Target, UPF0251 protein Mfer_0793 (possibly one domain of it): MPRPRRFRRVIEKPRVKSFGPCPPWATEEVVKMEIEELEAIRLKDYLGMKQEEAAKVMNVSQPTFHRILTSARSKIAEAIIEGKMIVVSGGKYIIEEKKYVCKKCKSEWPEEIKICPVCGCKGILHRGGGRFGRK

Starting nanobody, the first reference: QVQLQESGGGLVQPGGSLRLSCAASGSINRRDPVGWYRQAPGKQREPVAISRYGEPIEYAEPVKGRFTISRDNAQNKVYLQMNSLKPEDTAVYYCWLYDLAYYTDSWGQGTQVTVSS

Folding the sequences together gives this model.
């Protein structure tokens, strides 16, 4: 009997971990959103991928992807309608290390590319340059 | 992962035109950068025309005004119209897509364009 060996794959970590009303609104009710839930939103709703293709990116079945996405959408709706803070944390995932970052648009990617593929900027930084390739 | 296949290359006389087509095996995401690169004999692969979401189309200086990139996301195709071709345009032309789902390049196999003098 094969054992499940997979965690859900998240290609992009969130750039910020919380979203919500300004602090003067006093009530700090929180909707906790998992990192893979935000990933599902990125793939399906931001990039416009078909569910089948997005599920493959996350290394999950289509039914699992659908449940994650439905939960994510429900949490975003709750936060917007009820004026709550979204806090992104936790989840069961594997993240690919991003080694390069664009100075202009802050896009990140794992492999050496001399020109930012997203915005065309030539200002590319290597994250932790001395650590890359050590061991 | 999206696979890309170019077509439309061939032999053409100087001053002629060709239209390159690139078919994708899956959806081209609306935000994915797409483009055309070329590699002439003995040279490194270089960008020719790049379309990035929310940016002006970028053309290499030698092809400005002669080449036009377009994309049809509904049909998952990218095109390169090449007019007023010159012998220096002789190269293998590659379709390129940057897959924002994985943050990786996708490349076609290439199609040969030869402009004989």
């Amino acid at each position: 009997m094969p054992r499940p060996r997979r965690f859900r794959r998240v290609i992009e970590k969130p750039r910020v971990k919380s979203f919500g009303p300004c602090p003067p609104w006093a009530t700090e009710e929180v909707v906790k959103m998992e990192i893979e839930e935000l990933e599902a939103i990125r793939l399906k709703d931001y990039l416009g991928m078909k569910q089948e293709e997005a599920a493959k990116v996350m290394n999950v079945s289509q039914p699992t992807f659908h449940r994650i996405l439905t939960s994510a959408r429900s949490k975003i709706a709750e936060a917007i309608i009820e004026g709550k803070m979204i806090v992104v944390s936790g989840g069961k995932y594997i993240i690919e290390e991003k080694k390069y970052v664009c100075k202009k648009c802050k896009s990140e990617w794992p492999e050496e590319i001399k020109i930012c593929p997203v915005c065309g900027c030539k200002g590319i930084l290597h994250r932790g340059g001395g650590r890359f390739g050590r061991k | 992962q999206v696979q890309l296949q170019e077509s439309g290359g061939g032999l053409v006389q100087p001053g002629g035109s060709l239209r390159l087509s690139c078919a994708a095996s899956g959806s081209i995401n609306r935000r994915d950068p797409v483009g055309w690169y070329r590699q002439a004999p003995g040279k490194q692969r270089e960008p020719v025309a790049i379309s990035r979401y929310g940016e002006p189309i970028e053309y290499a200086e030698p092809v400005k005004g002669r080449f036009t990139i377009s994309r049809d996301n509904a049909q998952n195709k990218v095109y390169l119209q090449m007019n007023s071709l010159k012998p220096e345009d002789t190269a293998v032309y590659y379709c390129w897509l940057y897959d924002l789902a994985y943050y990786t390049d996708s490349w076609g196999q290439g199609t040969q364009v030869t402009v004989s003098s």

Every structure and every effect on binding described here was computed by a model, not measured in a laboratory. Residues are numbered sequentially along each chain.

## Round 1: glutamine in place of Tyr103

Tyr103 sat in CDR3, the nanobody's third binding loop. It lay against the target's Ile11 and Glu12 and also hydrogen-bonded to Glu12. The substitution is predicted to diminish binding severely, so Tyr103 stayed in the reference. The model could not place the glutamine reliably, which leaves no new contacts to read. Losing the aromatic ring next to Ile11 may have contributed.

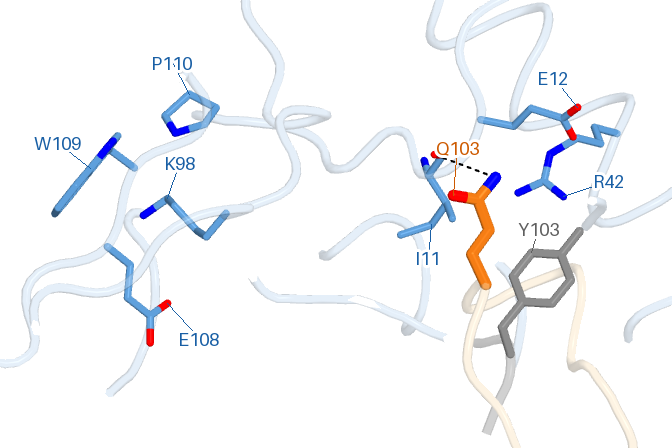
Glutamine in place of Tyr103, with the old side chain in gray, the new one in orange and the target's Ile11, Glu12, Arg42, Lys98, Glu108, Trp109 and Pro110 in blue. These views use one predicted model apiece and draw its polar contacts as dashes; a bond that most other predictions lack is treated as absent in the text.

## Round 2: arginine in place of Thr104

Thr104, the next residue along CDR3, had no steady contact with the target. Arginine here is expected to enhance affinity, and it was carried forward into the reference. The new side chain showed no steady contact either, so the contacts do not explain the gain. One possibility is a general attraction between its positive charge and acidic target residues such as Glu96.

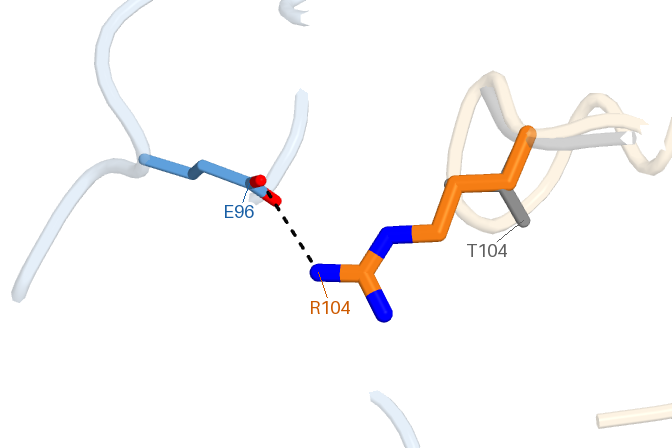
Arginine in place of Thr104, shown with the target's Glu96.

## Round 3: glutamine in place of Tyr103

This was the substitution of round 1, now made beside Arg104. In the updated reference, Tyr103 packed against the target's Ile11, Glu12 and Trp109 and hydrogen-bonded to Glu12. This time the change is predicted to boost binding, and Gln103 joined Arg104 in the reference. Its side chain packed on Ile11, Trp109 and Pro110, and hydrogen-bonded to Lys98 and to the backbone of Glu108. Arg104 now packed on Glu111 and formed a salt bridge with it. Glutamine's polar side chain probably suited this mixed surface, and the opposite outcome in round 1 suggests that its benefit depended on Arg104.

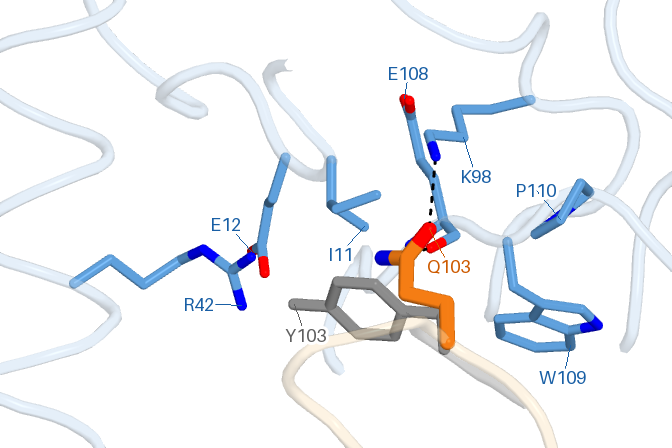
Glutamine in place of Tyr103, shown with the target's Ile11, Glu12, Arg42, Lys98, Glu108, Trp109 and Pro110.

## Round 4: threonine in place of Asn29, phenylalanine in place of Arg52, arginine in place of Trp96

Asn29, in CDR1, packed on the target's helix residue Leu47. Arg52, in CDR2, lay along the loop residues Cys119 and Gly120. Trp96, in CDR3, had no steady contact. Together the three substitutions are expected to reduce affinity drastically, and none was kept. No reliable placement of the variant emerged, so its contacts cannot be described. Nothing in this round separates the three changes, and the cause remains open.

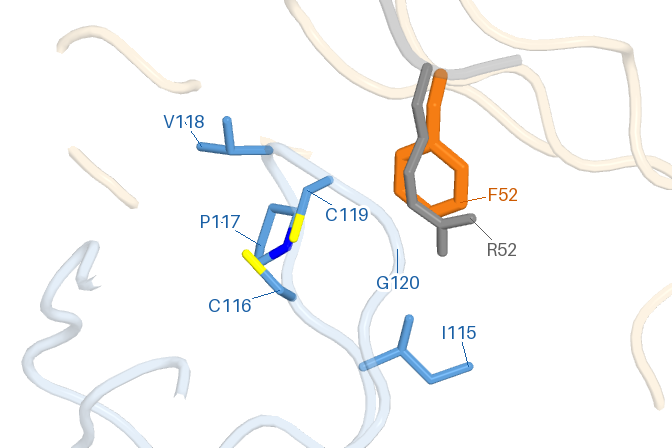
Phenylalanine in place of Arg52, shown with the target's Ile115, Cys116, Pro117, Val118, Cys119 and Gly120.

## Round 5: tyrosine in place of Asn29, alanine in place of Leu100, tyrosine in place of Gln103

Asn29 packed on the target's Leu47. So did Leu100, whose backbone also hydrogen-bonded to Arg42. Gln103 held the contacts it had gained in round 3. The combination is predicted to weaken binding greatly, and the reference did not change. Here too the model settled on no dependable pose. Alanine offers less nonpolar surface than leucine, which may have mattered, but the three effects cannot be told apart.

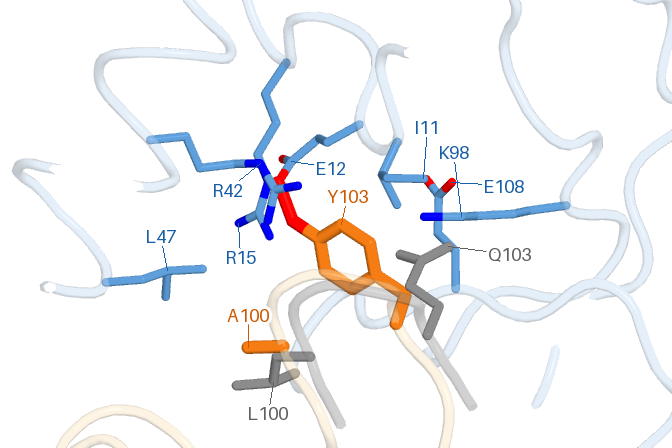
Tyrosine in place of Gln103 and alanine in place of Leu100, shown with the target's Ile11, Glu12, Arg15, Arg42, Leu47, Lys98 and Glu108.

## Round 6: threonine in place of Arg30, glutamine in place of Arg31, methionine in place of Tyr98

The two arginines, neighbors in CDR1, both reached the target's helix. Arg30 hydrogen-bonded to the backbone of Asp45 and Tyr46. Arg31 hydrogen-bonded to the backbone and side chain of Tyr46 and packed on Tyr46 and Leu47. Tyr98, in CDR3, packed on Pro117. A very large loss of affinity is expected from the trio, which was set aside. The variant had no trustworthy pose. Giving up two long, charged side chains at once is a plausible cause, though the change at Tyr98 may have shared in it.

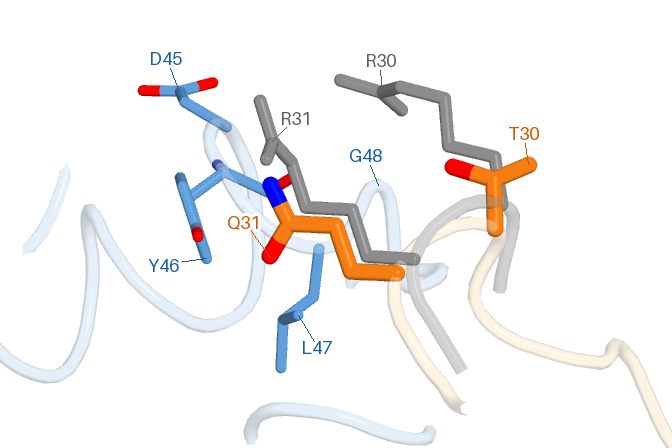
Glutamine in place of Arg31 and threonine in place of Arg30, with the variant laid onto the earlier design's pose, shown with the target's Asp45, Tyr46, Leu47 and Gly48.

## Round 7: threonine in place of Asn29, leucine in place of Tyr53, proline in place of Asp105

Asn29 packed on the target's Leu47, while Tyr53 in CDR2 and Asp105 in CDR3 had no steady contact. The set is predicted to boost binding, and all three substitutions entered the reference. Thr29 still packed on Leu47, Leu53 touched nothing steadily, and Pro105 only grazed Ile113. Elsewhere, Gln103 gained a hydrogen bond to Glu12 but no longer packed on Pro110, and Arg30 lost its hydrogen bonds to the backbone of Asp45 and Tyr46. These mixed shifts do not explain the gain or show which substitution produced it.

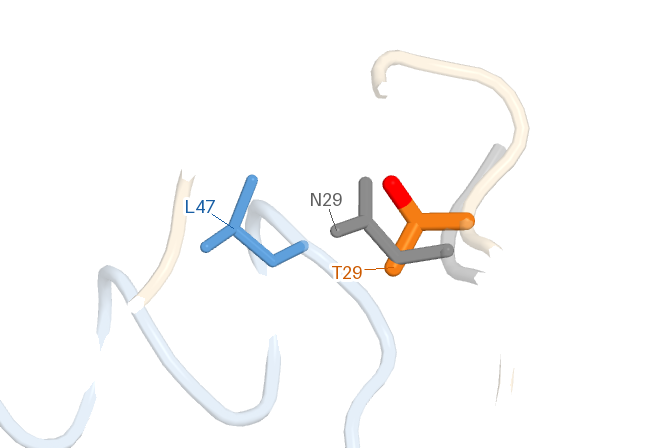
Threonine in place of Asn29, shown with the target's Leu47.

## Round 8: tyrosine in place of Gln103

Gln103 now packed on the target's Ile11 and hydrogen-bonded to Glu12, Lys98 and the backbone of Glu108. Returning to the original tyrosine is expected to reduce affinity, so glutamine remained. Tyr103 kept a hydrogen bond to Glu12 and packed on Glu12 and Trp109, but the links to Lys98 and Glu108 were gone. The likely reason is that the aromatic side chain met fewer of this site's polar partners.

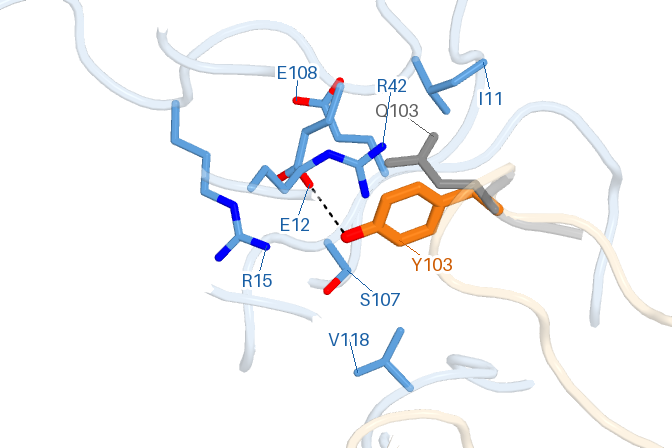
Tyrosine in place of Gln103, shown with the target's Ile11, Glu12, Arg15, Arg42, Ser107, Glu108 and Val118.

## Round 9: tyrosine in place of Leu53, alanine in place of Leu100, tyrosine in place of Gln103

Leu53 had no steady contact. Leu100 packed on the target's Leu47, with backbone hydrogen bonds to Arg42, and Gln103 was bound as in round 8. Binding is predicted to diminish sharply, and the reference stood. Tyr53 made no steady contact, Ala100 kept both of its predecessor's interactions, and Tyr103 packed on Ile11, Glu12 and Trp109 while hydrogen-bonding to Glu12. Arg52 lost its packing on Val118. Tyrosine at 103 alone had cost less in round 8, so the other two changes probably added to the loss, perhaps through alanine's smaller size.

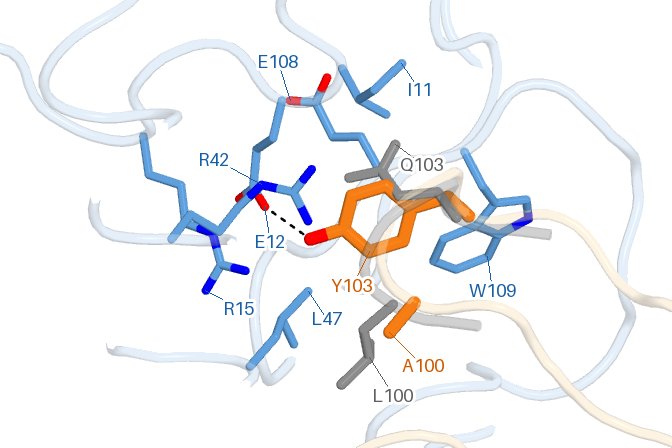
Tyrosine in place of Gln103 and alanine in place of Leu100, shown with the target's Ile11, Glu12, Arg15, Arg42, Leu47, Glu108 and Trp109.

## Round 10: glycine in place of Ser27, isoleucine in place of Arg31, valine in place of Leu100

Ser27, in CDR1, lightly touched the target's Lys50 and Glu53. Arg31 hydrogen-bonded to Tyr46, through both its backbone and its side chain, and packed on Tyr46 and Leu47. Leu100 packed on Leu47 and bonded to Arg42 through its own backbone. The three together are expected to cut affinity heavily, and the reference was left alone. Ile31 had no steady contact, Gly27 grazed Met49 and Glu53, and Val100 kept the contacts of Leu100. Thr29 no longer packed on Leu47, Arg52 lost Gly120, and Gln103 lost the backbone of Glu108, while Arg104 gained packing on Pro110. Isoleucine's side chain cannot hydrogen-bond, which probably accounts for part of the loss.

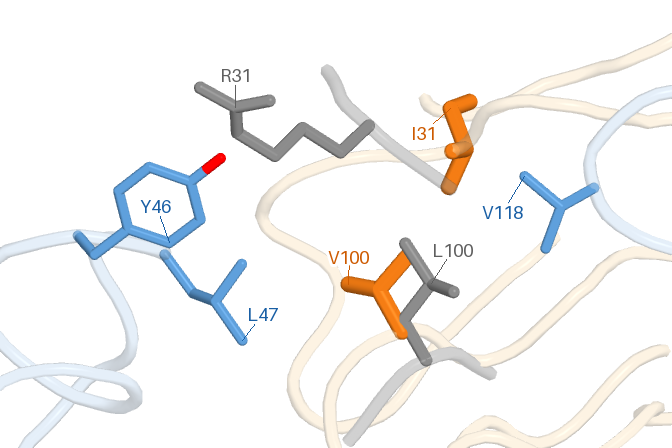
Valine in place of Leu100 and isoleucine in place of Arg31, shown with the target's Tyr46, Leu47 and Val118.

## Round 11: aspartate in place of Ser27, tyrosine in place of Glu55, tryptophan in place of Tyr98

Ser27 brushed the target's Lys50 and Glu53, Glu55 in CDR2 packed on Cys119, and Tyr98 packed on Pro117. This combination is predicted to diminish binding by a wide margin, and it was not adopted. Trp98 reached both Trp109 and Pro117, but Asp27 and Tyr55 had no steady contact. Arg30 gained a hydrogen bond to the backbone of Leu47, Arg52 gained one to the backbone of Val118, and Pro33 packed on Pro117. Against that, Thr29 lost Leu47, and Arg31 lost its packing on Tyr46 and its hydrogen bond to that residue's backbone. With gains and losses so mixed, the contacts do not settle the cause.

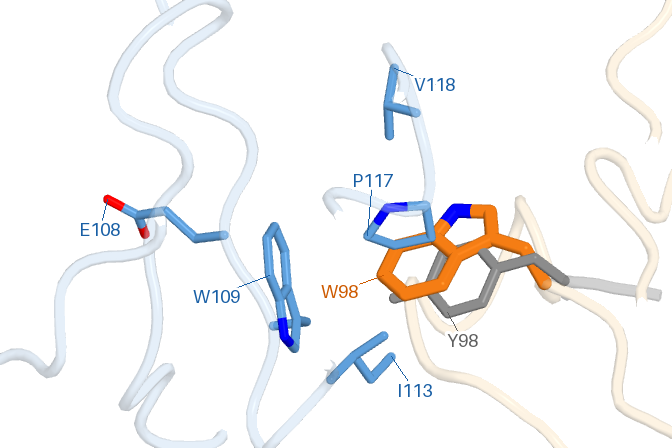
Tryptophan in place of Tyr98, shown with the target's Glu108, Trp109, Ile113, Pro117 and Val118.

## Round 12: proline in place of Arg31, glycine in place of Glu55, tyrosine in place of Gln103

Arg31 was bound to the target's Tyr46 and Leu47, Glu55 packed on Cys119, and Gln103 held Ile11, Glu12, Lys98 and Glu108. A steep drop in affinity is expected, and the reference kept all three residues. The model found no convincing pose. Since tyrosine at 103 alone was less damaging, the changes at 31 and 55 likely contributed, and proline cannot replace arginine's charge or side-chain hydrogen bonds.

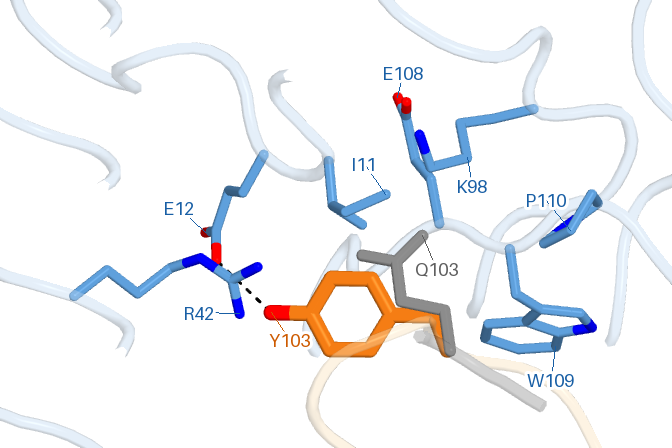
Tyrosine in place of Gln103, shown with the target's Ile11, Glu12, Arg42, Lys98, Glu108, Trp109 and Pro110.

## Round 13: glutamine in place of Pro33

Pro33, at the end of CDR1, lightly touched the target's Pro117 and Val118. This single substitution is predicted to diminish binding severely, so the proline stayed. Gln33 touched the same two residues just as lightly, while Arg52 lost its packing on Gly120 and Gln103 its hydrogen bond to the backbone of Glu108. A polar side chain may suit these nonpolar neighbors poorly, though the modest changes in contact hardly explain so large an effect.

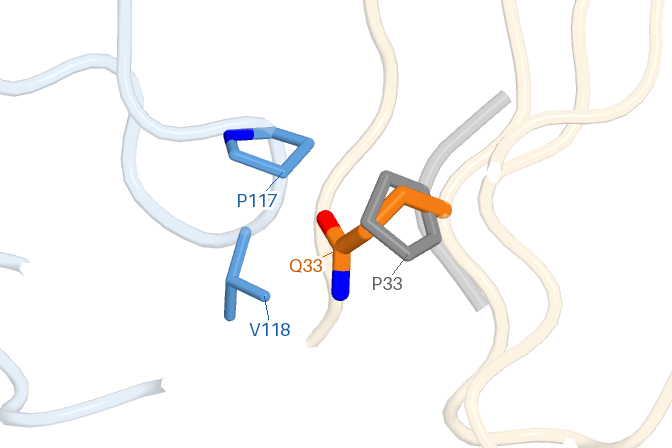
Glutamine in place of Pro33, shown with the target's Pro117 and Val118.

## Round 14: glycine in place of Gln103

Gln103 packed on the target's Ile11 and hydrogen-bonded to Glu12, Lys98 and the backbone of Glu108. Glycine is expected to reduce affinity, and glutamine was retained. Only light touches on Ile11, Trp109 and Pro110 remained. Arg104 gained packing on Pro110, and Arg52 lost Val118. The simplest explanation is that glycine has no side chain with which to make the missing hydrogen bonds.

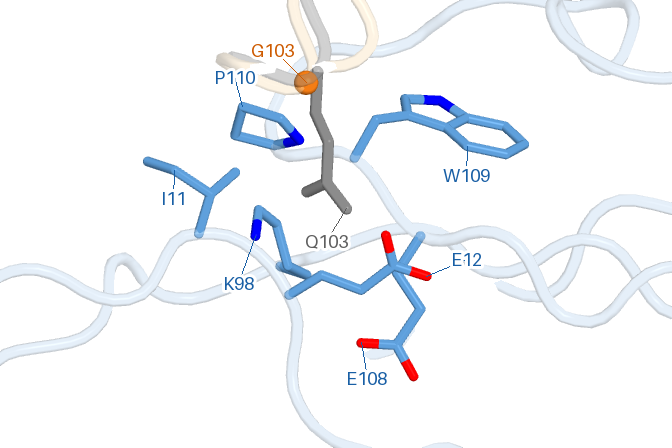
Glycine in place of Gln103, shown with the target's Ile11, Glu12, Lys98, Glu108, Trp109 and Pro110.

## Round 15: phenylalanine in place of Tyr102

Tyr102, in CDR3, packed on the target's helix residue Val57. The substitution is predicted to leave binding essentially unchanged, and the reference kept its tyrosine. Phe102 packed on Val57 as before. The two side chains differ only by a hydroxyl group, which therefore seems to matter little here.

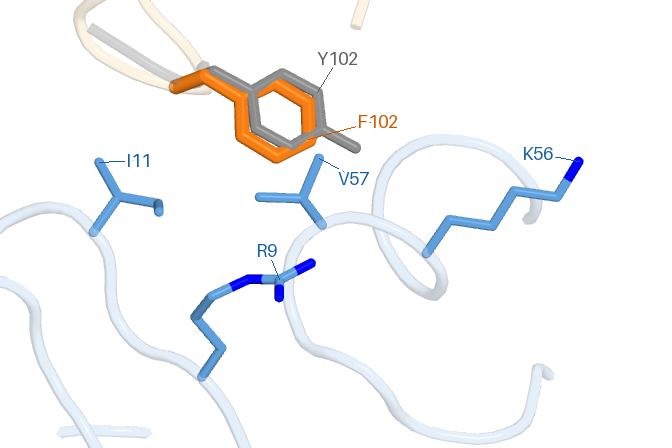
Phenylalanine in place of Tyr102, shown with the target's Arg9, Ile11, Lys56 and Val57.

## Round 16: aspartate in place of Tyr102

The same tyrosine, still packed on the target's Val57, was exchanged for a small, charged residue. Affinity is expected to fall dramatically, and Tyr102 stayed. Asp102 had no steady contact, and Gln103 lost its hydrogen bond to Glu12. Aspartate lacks the aromatic surface that covered nonpolar Val57, which is the probable reason.

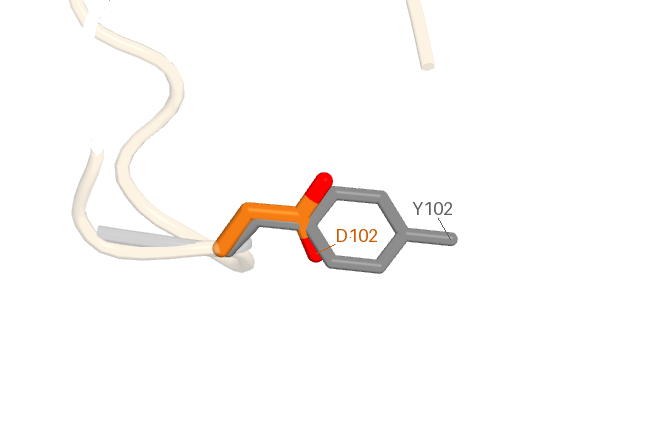
Aspartate in place of Tyr102, with the old binder laid onto the new pose and no target residue close enough to be drawn.

## Round 17: phenylalanine in place of Leu100

Leu100 packed on the target's Leu47, and its backbone hydrogen-bonded to Arg42. Phenylalanine is predicted to diminish binding, so leucine remained. Phe100 preserved both interactions, but Arg52 lost its packing on Val118 and Gly120. The bulkier aromatic side chain may have fitted less well and disturbed its surroundings.

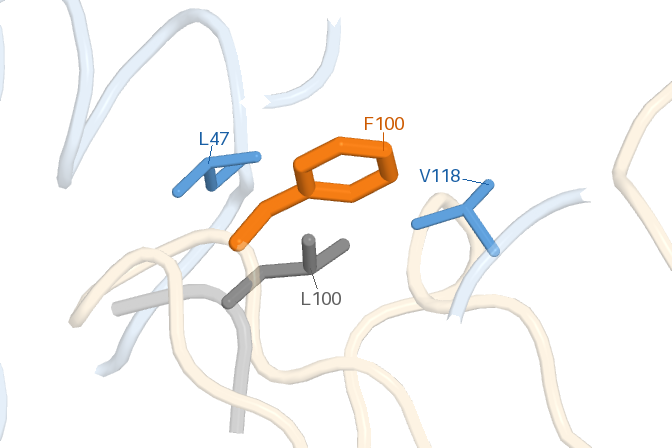
Phenylalanine in place of Leu100, shown with the target's Leu47 and Val118.

## The final design

The reference from round 7 was never displaced. It carries Thr29, Leu53, Gln103, Arg104 and Pro105, and is predicted to bind far better than the starting nanobody, with moderate confidence in its modelled interface.

Final nanobody: QVQLQESGGGLVQPGGSLRLSCAASGSITRRDPVGWYRQAPGKQREPVAISRLGEPIEYAEPVKGRFTISRDNAQNKVYLQMNSLKPEDTAVYYCWLYDLAYQRPSWGQGTQVTVSS

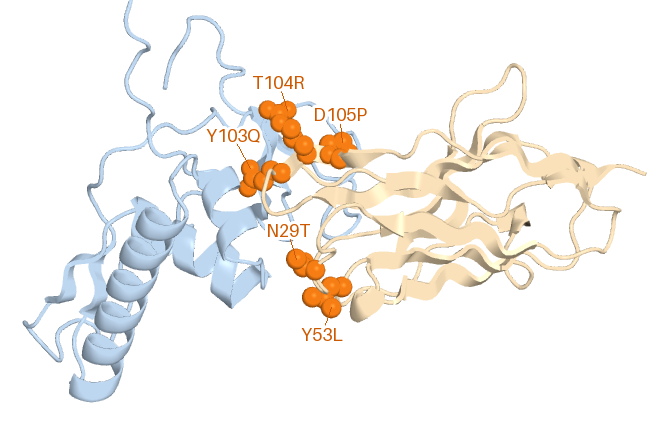
The whole final complex, with the target in pale blue, the binder in pale orange and the side chains that differ from the start as orange spheres.

## What this target wants from a binder

The predictions favor a CDR3 that mixes polar, charged and nonpolar side chains. At 103, glutamine suits the mixed surface of Ile11, Glu12, Lys98 and Glu108 better than tyrosine or glycine, but only with arginine at 104 was it favorable. Arg104 itself is favored near acidic residues, and in the final model it forms salt bridges with Glu96 and Glu111. Position 102 calls for an aromatic side chain against Val57: tyrosine and phenylalanine served equally, while aspartate was strongly disfavored.

Leucine is the best choice seen at 100, facing Leu47. Phenylalanine was worse by itself, whereas alanine and valine were tried only within losing combinations. In CDR1, Pro33 appears worth keeping beside Pro117 and Val118, although the contacts do not fully show why.

Arg31 probably matters for its bonds to Tyr46. Glutamine, isoleucine and proline there all accompanied large losses, but always alongside other changes. Arg30 looks less critical, since its hydrogen bonds disappeared in a round that improved the prediction. The evidence for keeping Arg52, Glu55 and Tyr98, which face the Pro117 to Gly120 loop, is weaker still, because their replacements were never tested alone.

Threonine at 29, leucine at 53 and proline at 105 are favored as a set, with no way to rank them. Above all, the predictions advise against a negative charge at 102, a polar side chain at 33, and the loss of glutamine's hydrogen bonds at 103. They also show that a substitution can change its value with its neighbors, so one that fails in one background may merit another trial after a nearby change.